Side-chain replacements in a minibinder against the flagellar biosynthesis repressor FlbT

The binder covered a mostly helical surface of FlbT from Sphingomonadales, where a strip of nonpolar side chains lay between charged and polar ones. All structures and binding outcomes described here came from computational prediction, and none was measured experimentally.

Target sequence: MLRISLRDGEALVVNGAMLRSKGRTELVIENKVALLRGREIMAPEEATSTARRLYFATMMAYLGDEPEAHKNQVIDELTLLIPAMTCDAGRAACVRFARLVAEGDYYRGLAACRTLIEFEGAALVPANEAA

Starting binder, 77 residues: MSEEEREFIRRRARFYAILIRLLAKLAKNAEELRRLLNEMLEDARDFFDRNFGHDAFEEFLREMRRRDPSFEEFRRQ

Modelled complex:
């Protein structure tokens, strides 16, 4: 049993259904579902980089319609992302991500993917801030 | 074992095989890759033993070996 409080306009995805609160709302989820809340939800227009597209594909695999197609996109985006991960922490995050999605744990895969988004952003910053 | 189970095993084996090849690009040496491969295969064993009969993990390994015969040699070293 999970209690969820939503503010006006806050989004919730339950088993692939997109919900948006009108007014302050409280819900109780009484059984296991594929659930994403607020900041965990990436809109398609936000998937503008390799790591963000990886996140989006992983999110779609988690939410459950046609997971094989989204697993193929996961493979494609991870393939592009690996060469950009030049530090040990970024490489470890790639390994963590891959192990989680291999096991089918897409939700924890999303957390690993947020780390990859952070490293991707750091890798794209120009080196004009030299000390 | 049903045909649905065999198809699930094939899809899982495909995904593992591809992911392992991608992660090989990140391993610093053969020992690190062998350790990672063994850890991922133990994850798969645990999954199949919990959710399927004993034969499922052996079928998964057979499918993995079919897709990439070299991973068994690498794993052993």
């Amino acid at each position: 049993m999970l209690r969820i409080s939503l503010r006006d306009g806050e989004a919730l995805v339950v088993n692939g259904a997109m919900l948006r609160s009108k007014g302050r709302t409280e819900l109780v989820i009484e059984n296991k579902v594929a659930l994403l809340r607020g900041r965990e939800i990436m809109a398609p227009e936000e998937a503008t980089s390799t790591a963000r597209r990886l996140y989006f594909a992983t999110m779609m695999a988690y939410l459950g319609d046609e997971p094989e197609a989204h697993k193929n996109q996961v493979i494609d985006e991870l393939t592009l992302l690996i060469p950009a991960m030049t530090c040990d922490a970024g490489r470890a995050a790639c390994v963590r991500f891959a192990r989680l999605v291999a096991e089918g744990d897409y939700y924890r895969g999303l957390a690993a993917c947020r780390t990859l988004i952070e490293f991707e952003g750091a890798a794209l910053v120009p080196a004009n801030e030299a000390a | 074992m049903s045909e649905e189970e065999r198809e699930f095993i094939r899809r899982r084996a495909r995904f593992y095989a591809i992911l392992i090849r991608l992660l090989a690009k990140l391993a610093k040496n053969a020992e690190e890759l062998r350790r990672l491969l063994n850890e991922m295969l133990e994850d798969a064993r645990d999954f199949f033993d919990r959710n399927f009969g004993h034969d499922a993990f052996e079928e998964f390994l057979r499918e993995m070996r079919r897709r990439d015969p070299s991973f068994e040699e690498f794993r052993r070293q």

At the start, helix 1 of the binder lay along the strip, with F15, I18, L19, L22, L23 and L26 facing target residues including I75, L78, I82, V95, A98, V101 and A102. Binder helix 2 ran past target R99, and binder K28, in the connecting loop, formed a salt bridge with target D88. At each step a script made replacements in the incumbent, the best design so far, and the variant was compared with it. Replacements always refer to the binder.

Step 1. R12→Q, in helix 1, was predicted to destabilize the complex severely. The arginine had only grazed target A102 and E103, yet the variant could not be placed on the target with confidence. Such light contact did not explain the size of the loss, although a positive charge near the acidic E103 may have mattered.

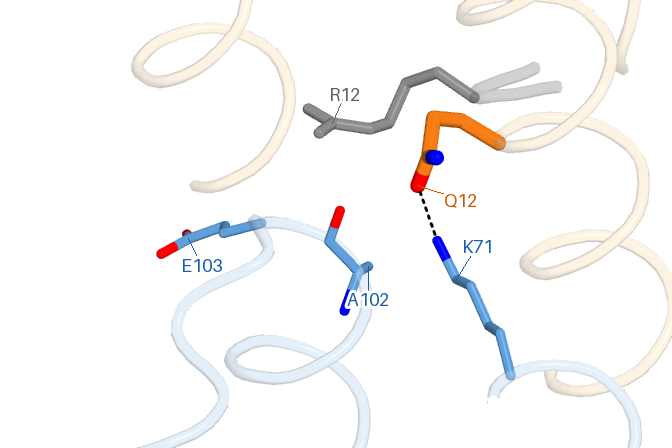
R12→Q near target K71, A102 and E103, with the old side chain in gray, the new one in orange and target residues in blue. Here and below, any dashes link polar atoms that lie close in one sampled model; only those that persist from model to model count as bonds in the text.

Step 2. L22→P with L26→P scored far below the incumbent. L22 had rested on target L78 and T79, while L26 had lain against I82 and R91 and hydrogen-bonded to R91 through its backbone. No reliable binding arrangement emerged. Proline lacks the amide hydrogen that a helix needs, so the pair probably distorted helix 1 as well as removing nonpolar surface.

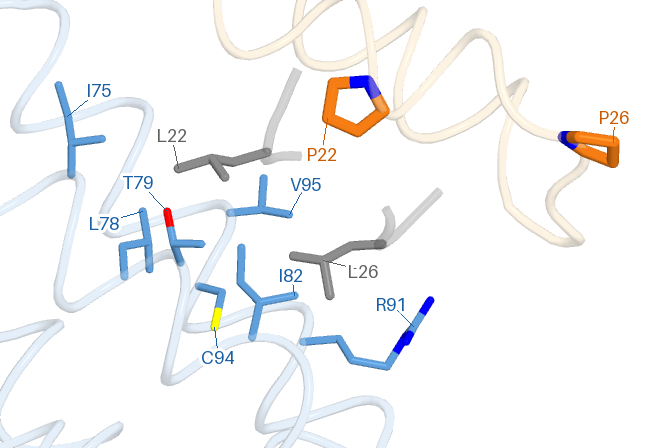
L22→P and L26→P, overlaid on the earlier design's pose, with target L78, T79, I82 and R91.

Step 3. L19→Q in helix 1, together with E39→Y in helix 2, was strongly disfavored by the calculation. L19 had touched target A102, and E39 had formed a salt bridge with target R99. The variant's position on the target was uncertain. Either a polar amide in the nonpolar face or the loss of an acid beside R99 could have been responsible.

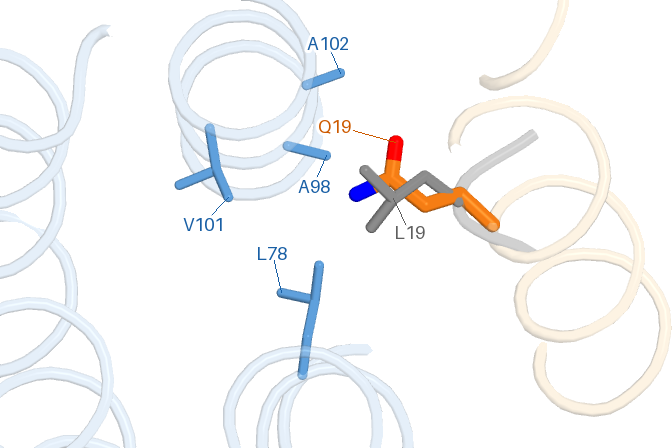
L19→Q with target L78, A98, V101 and A102.

Step 4. E39→D was predicted to stabilize the complex, and the variant became the incumbent. Aspartate kept both the close contact and the salt bridge with target R99, so the contacts did not reveal the source of the gain. A shorter, less flexible acid may have given up less freedom in making the same ion pair.

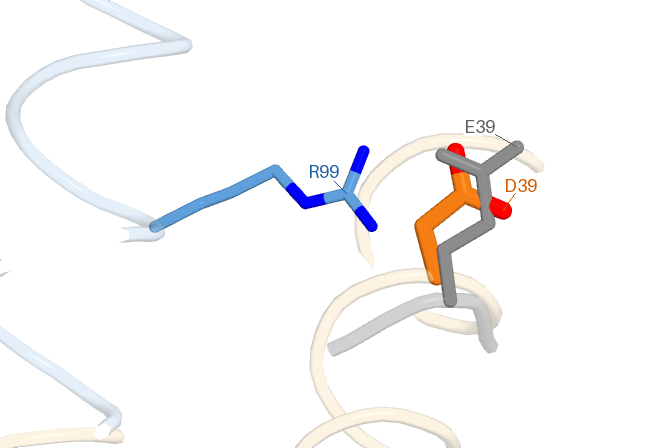
E39→D beside target R99.

Step 5. R6→L with R12→A, both in helix 1, gave a binder expected to be much weaker. Position 6 had no consistent target contact before or after, and A12 only brushed target A102. Elsewhere, binder R14 lost its hydrogen bond to target N72, L19 shifted from target A102 to A98, and L23 left A98. Given step 1, removal of R12 was the likelier cause, though it was not isolated here.

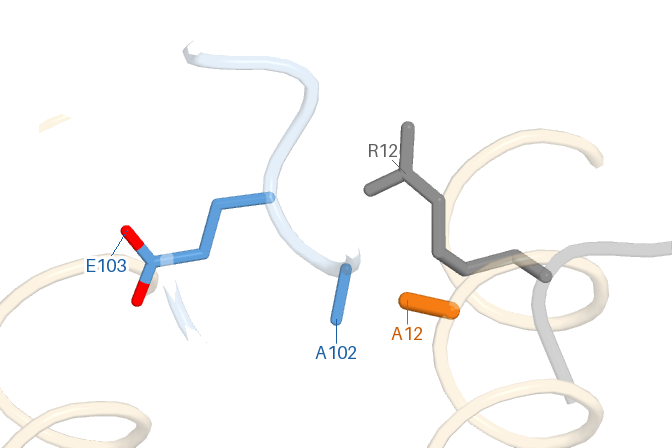
R12→A near target A102 and E103.

Step 6. R12→M with R14→M scored far below the incumbent. Methionine retained much of arginine's length but neither its charge nor its hydrogen-bond donors, which at R14 had engaged target N72. The model found no dependable placement. The result fitted a need for arginine at position 12, while leaving the share of R14 unknown.

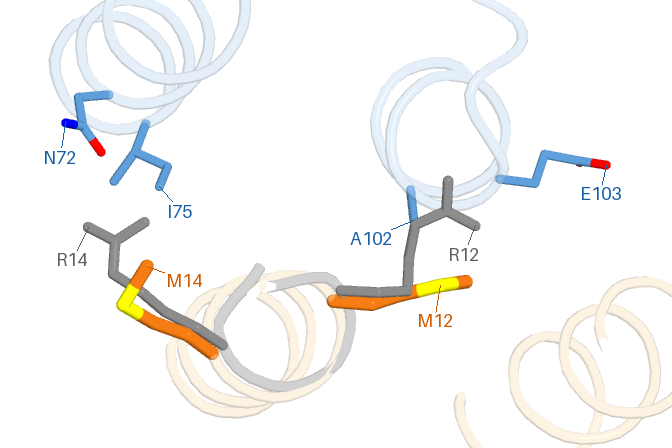
R12→M and R14→M, superposed on the earlier design's pose, with target N72, I75, A102 and E103.

Step 7. L23→V, in helix 1, left predicted binding about the same, and the incumbent was retained. Leucine had spanned target V95 and A98, whereas valine held only V95. The bond from binder R14 to target N72 also disappeared, but binder L19 and L22 gained contact with target V101 and I82, respectively, perhaps compensating.

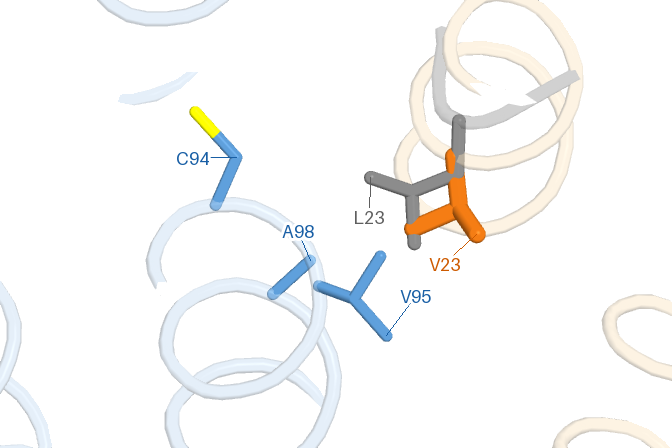
L23→V with target C94, V95 and A98.

Step 8. R11→K with Y16→T, both in helix 1, was favored by the calculation, and both were carried forward with D39. K11 still lay against target E68 but lacked the arginine's salt bridge, and T16 only skimmed target A102, on which the tyrosine had rested. These reduced contacts did not explain the gain, and neither replacement could be credited alone. In the new incumbent, binder R12 hydrogen-bonded to the backbone of target A102, suggesting a role for that arginine.

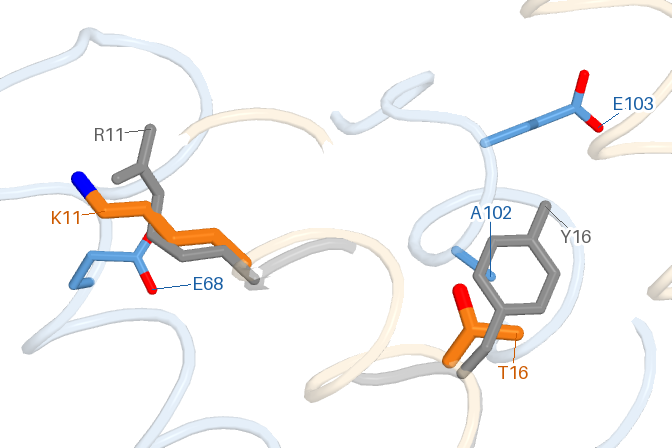
R11→K and Y16→T with target E68, A102 and E103.

Step 9. N38→Q, in helix 2, scored level with the incumbent and was not kept. Neither amide made a persistent contact with the target, so the added methylene presumably had little to act on.

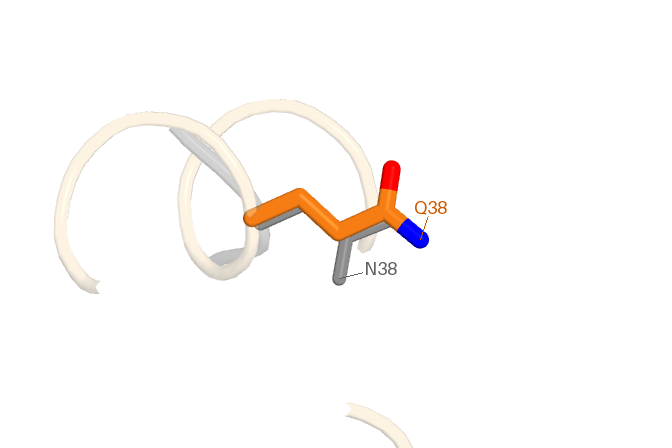
N38→Q, with no target residue near enough to be drawn.

Step 10. M40→F, in helix 2, made no clear difference to predicted stability, and methionine stayed. M40 had lain against target R99. The ring reached A98 and A102 as well, and binder L23 gained contact with target C94. There was apparently room for an aromatic group, but the broader contact brought no computed benefit.

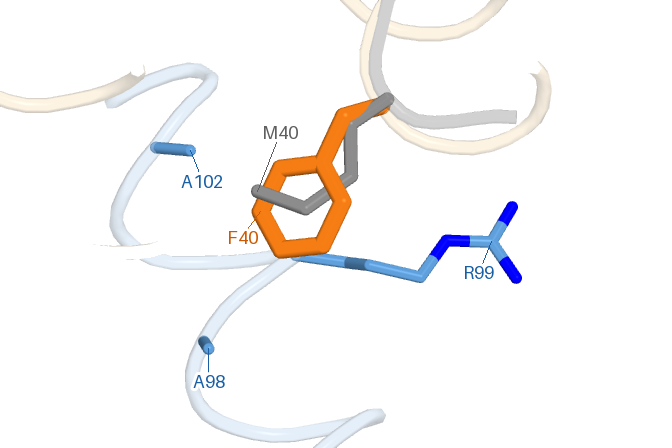
M40→F with target A98, R99 and A102.

Step 11. L22→A was predicted to destabilize the complex. Where leucine had sat firmly on target L78 and T79, alanine made only glancing contact with T79 and I82. Because alanine suits helices well, lost nonpolar packing was a more plausible cause than a damaged fold.

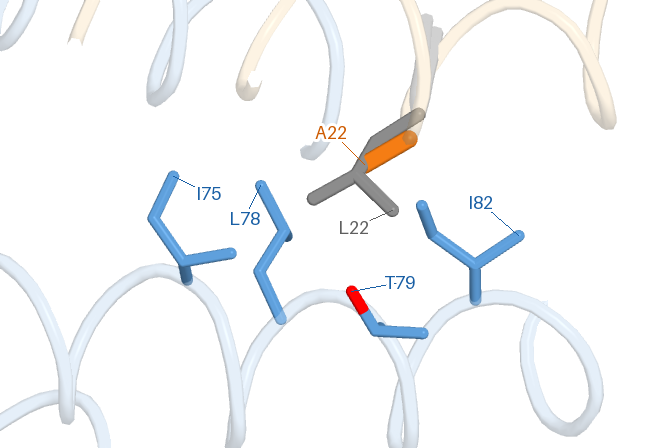
L22→A with target I75, L78, T79 and I82.

Step 12. F15→W in helix 1, with F47→M in helix 2, scored below the incumbent. Tryptophan kept the phenylalanine's contacts with target K71, V74, I75, V101 and A102 and added a hydrogen bond to the V101 backbone. Position 47 lost a faint contact with target E103. Binder L19 and L22 gained nonpolar contacts, but K11 and R14 parted from target E68 and N72. The larger ring may have displaced that end of helix 1, though an effect of M47 could not be excluded.

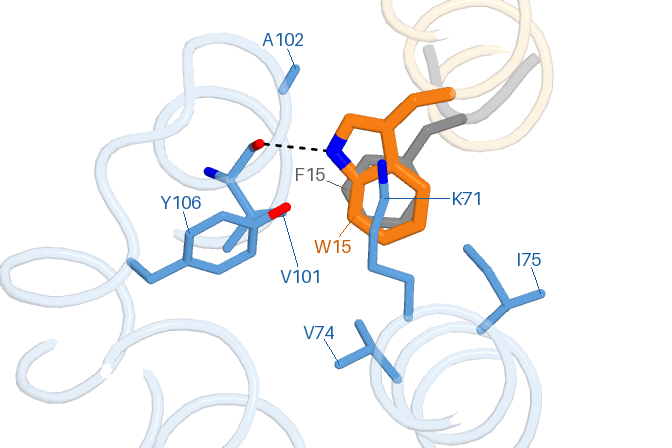
F15→W among target K71, V74, I75, V101, A102 and Y106.

Step 13. I18→R in helix 1, with F47→Y, was neither favored nor disfavored, and the incumbent stood. Arginine preserved the isoleucine's contact with target I75, presumably through its aliphatic stem, and added a hydrogen bond to target N72. Y47, like F47, scarcely reached target E103. Position 18 appeared to lie at the rim, where a charged tip could be accommodated.

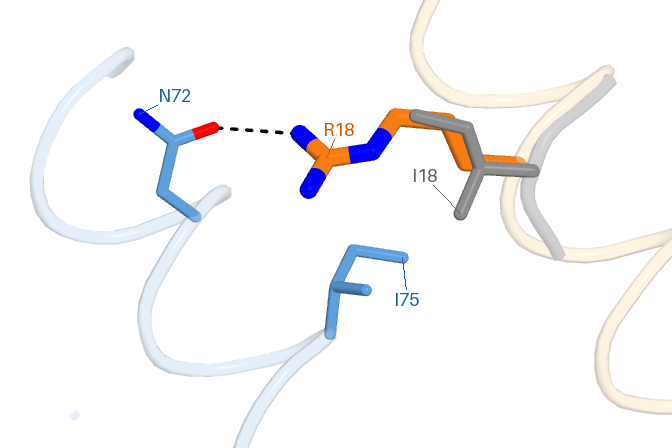
I18→R with target N72 and I75.

Step 14. F15→Y with M40→L was expected to give a weaker binder. Tyrosine hydrogen-bonded to the backbone of target K71 and stayed against K71 and I75, but lost V74, V101 and A102. L40 touched target A102 instead of R99. As in step 12, binder K11 and R14 let go of target E68 and N72. A hydroxyl may have fitted poorly in this largely nonpolar site, although L40 could also have contributed.

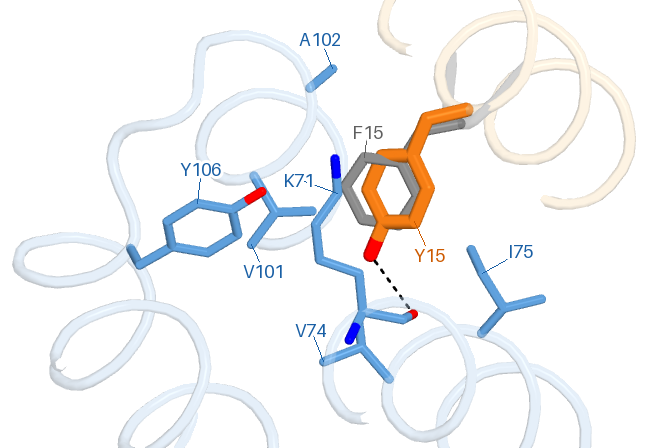
F15→Y among target K71, V74, I75, V101, A102 and Y106.

Step 15. L23→T scored about the same as the incumbent and was not adopted. Firm contact with target V95 and A98 gave way to light contact with I82, C94, V95 and A98. Together with step 7, this suggested that position 23 did not need the full bulk of leucine.

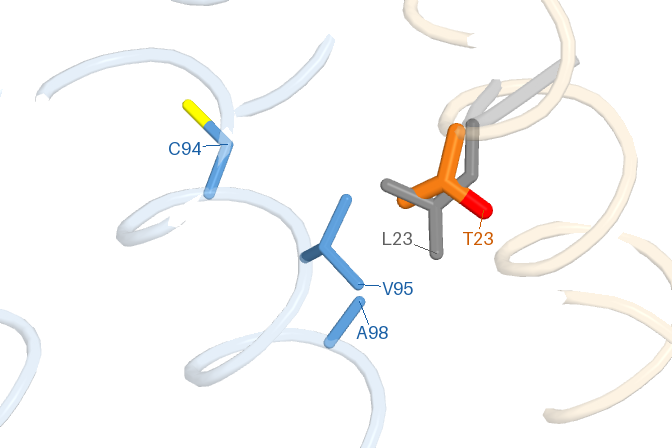
L23→T with target C94, V95 and A98.

Step 16. L22→F with L26→I was predicted to destabilize the complex greatly. F22 kept target L78, left T79 and extended to I82, C94 and A98. I26 retained the backbone hydrogen bond to target R91 but leaned on C94 instead of I82 and R91. Binder F15 lost target A102 and L23 lost A98, while L19 and K25 gained contacts. The bulky ring, the β-branched isoleucine or both may have forced helix 1 into a poorer fit.

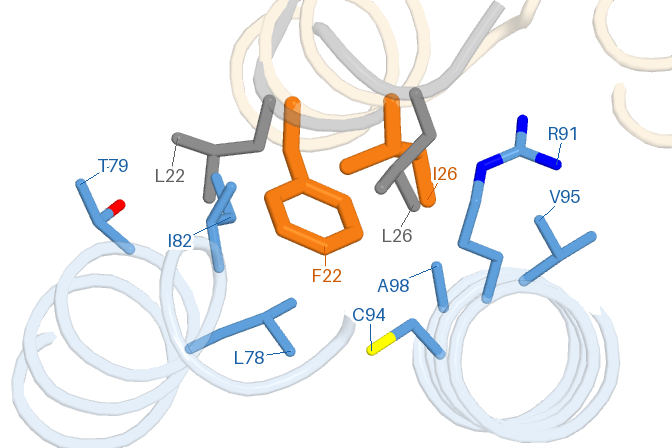
L22→F and L26→I with target L78, T79, I82, R91, C94, V95 and A98.

Step 17. L23→F with L26→Q was heavily disfavored by the calculation. The leucines had covered target V95 and A98, and I82 and R91, respectively, and the variant had no well-defined bound position. Crowding by the ring or a polar amide against I82 could each have accounted for this.

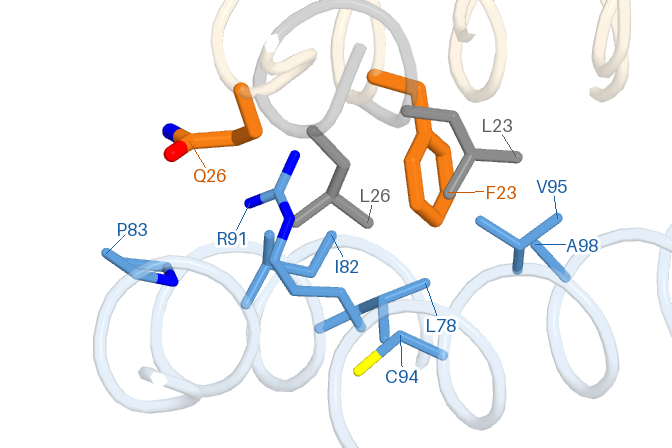
L23→F and L26→Q with target I82, R91, C94, V95 and A98.

Step 18. E58→Q, in helix 3, left the expected binding strength essentially unchanged and was not retained. Neither residue engaged the target steadily, which was consistent with the charge being dispensable there.

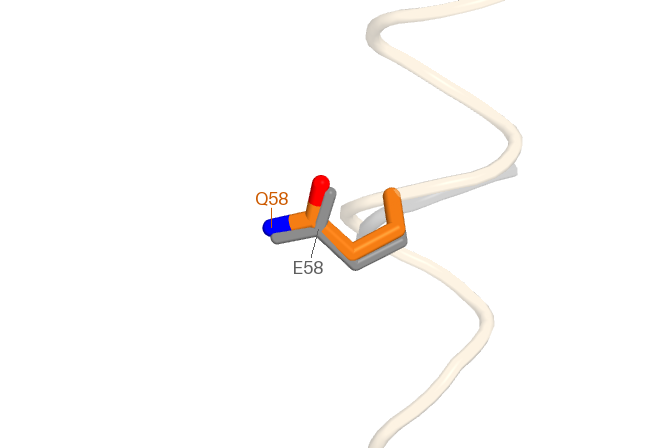
E58→Q, with no target residue within drawing range.

Step 19. M40→F with F47→Y scored on a par with the incumbent, which remained in place. F40 again extended the methionine's contact from target R99 to A98 and A102, and Y47 only brushed target E103, as F47 had. The result agreed with steps 10 and 13.

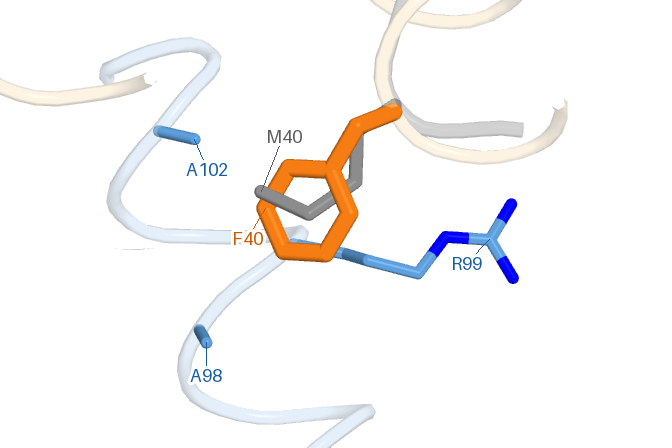
M40→F with target A98, R99 and A102.

The best design overall was that of step 8, carrying R11→K, Y16→T and E39→D. It was predicted to bind more strongly than the starting design, and its interface was modelled with confidence.

Final binder: MSEEEREFIRKRARFTAILIRLLAKLAKNAEELRRLLNDMLEDARDFFDRNFGHDAFEEFLREMRRRDPSFEEFRRQ

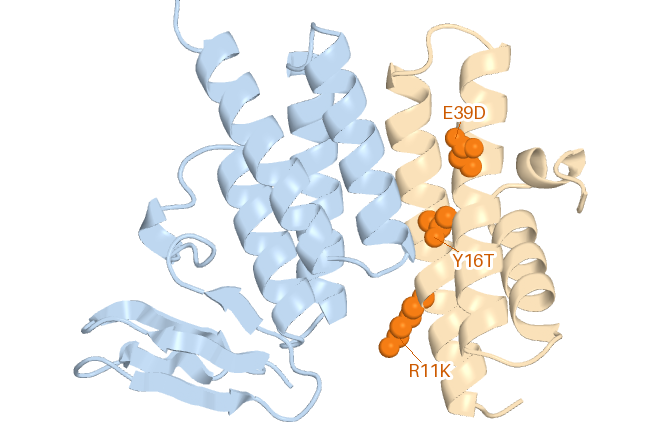
The final complex, with the target in pale blue, the binder in pale orange and side chains that differ from the start as orange spheres.

Against this surface of FlbT, the predictions favored an intact helix presenting closely fitted nonpolar side chains: binder F15 among target K71, V74, I75, V101 and A102, L19 on A102, L22 on L78 and T79, and L26 on I82 and R91. Of these, only L22 was tested alone. At the polar edges, they favored arginine at binder position 12, near target A102 and E103, and aspartate over glutamate at position 39, which joined binder D43 in pairing with target R99. K11 and T16 were favored as a pair. Binder position 23 tolerated valine or threonine, position 40 phenylalanine, and position 18 arginine when accompanied by Y47.

The predictions argued against replacing R12 or shrinking L22 to alanine. Variants with prolines in helix 1, glutamine at 19 or 26, or larger side chains at 15, 22 or 23 were also disfavored, though each carried a second replacement. Additional contacts or hydrogen bonds did not by themselves ensure stronger predicted binding.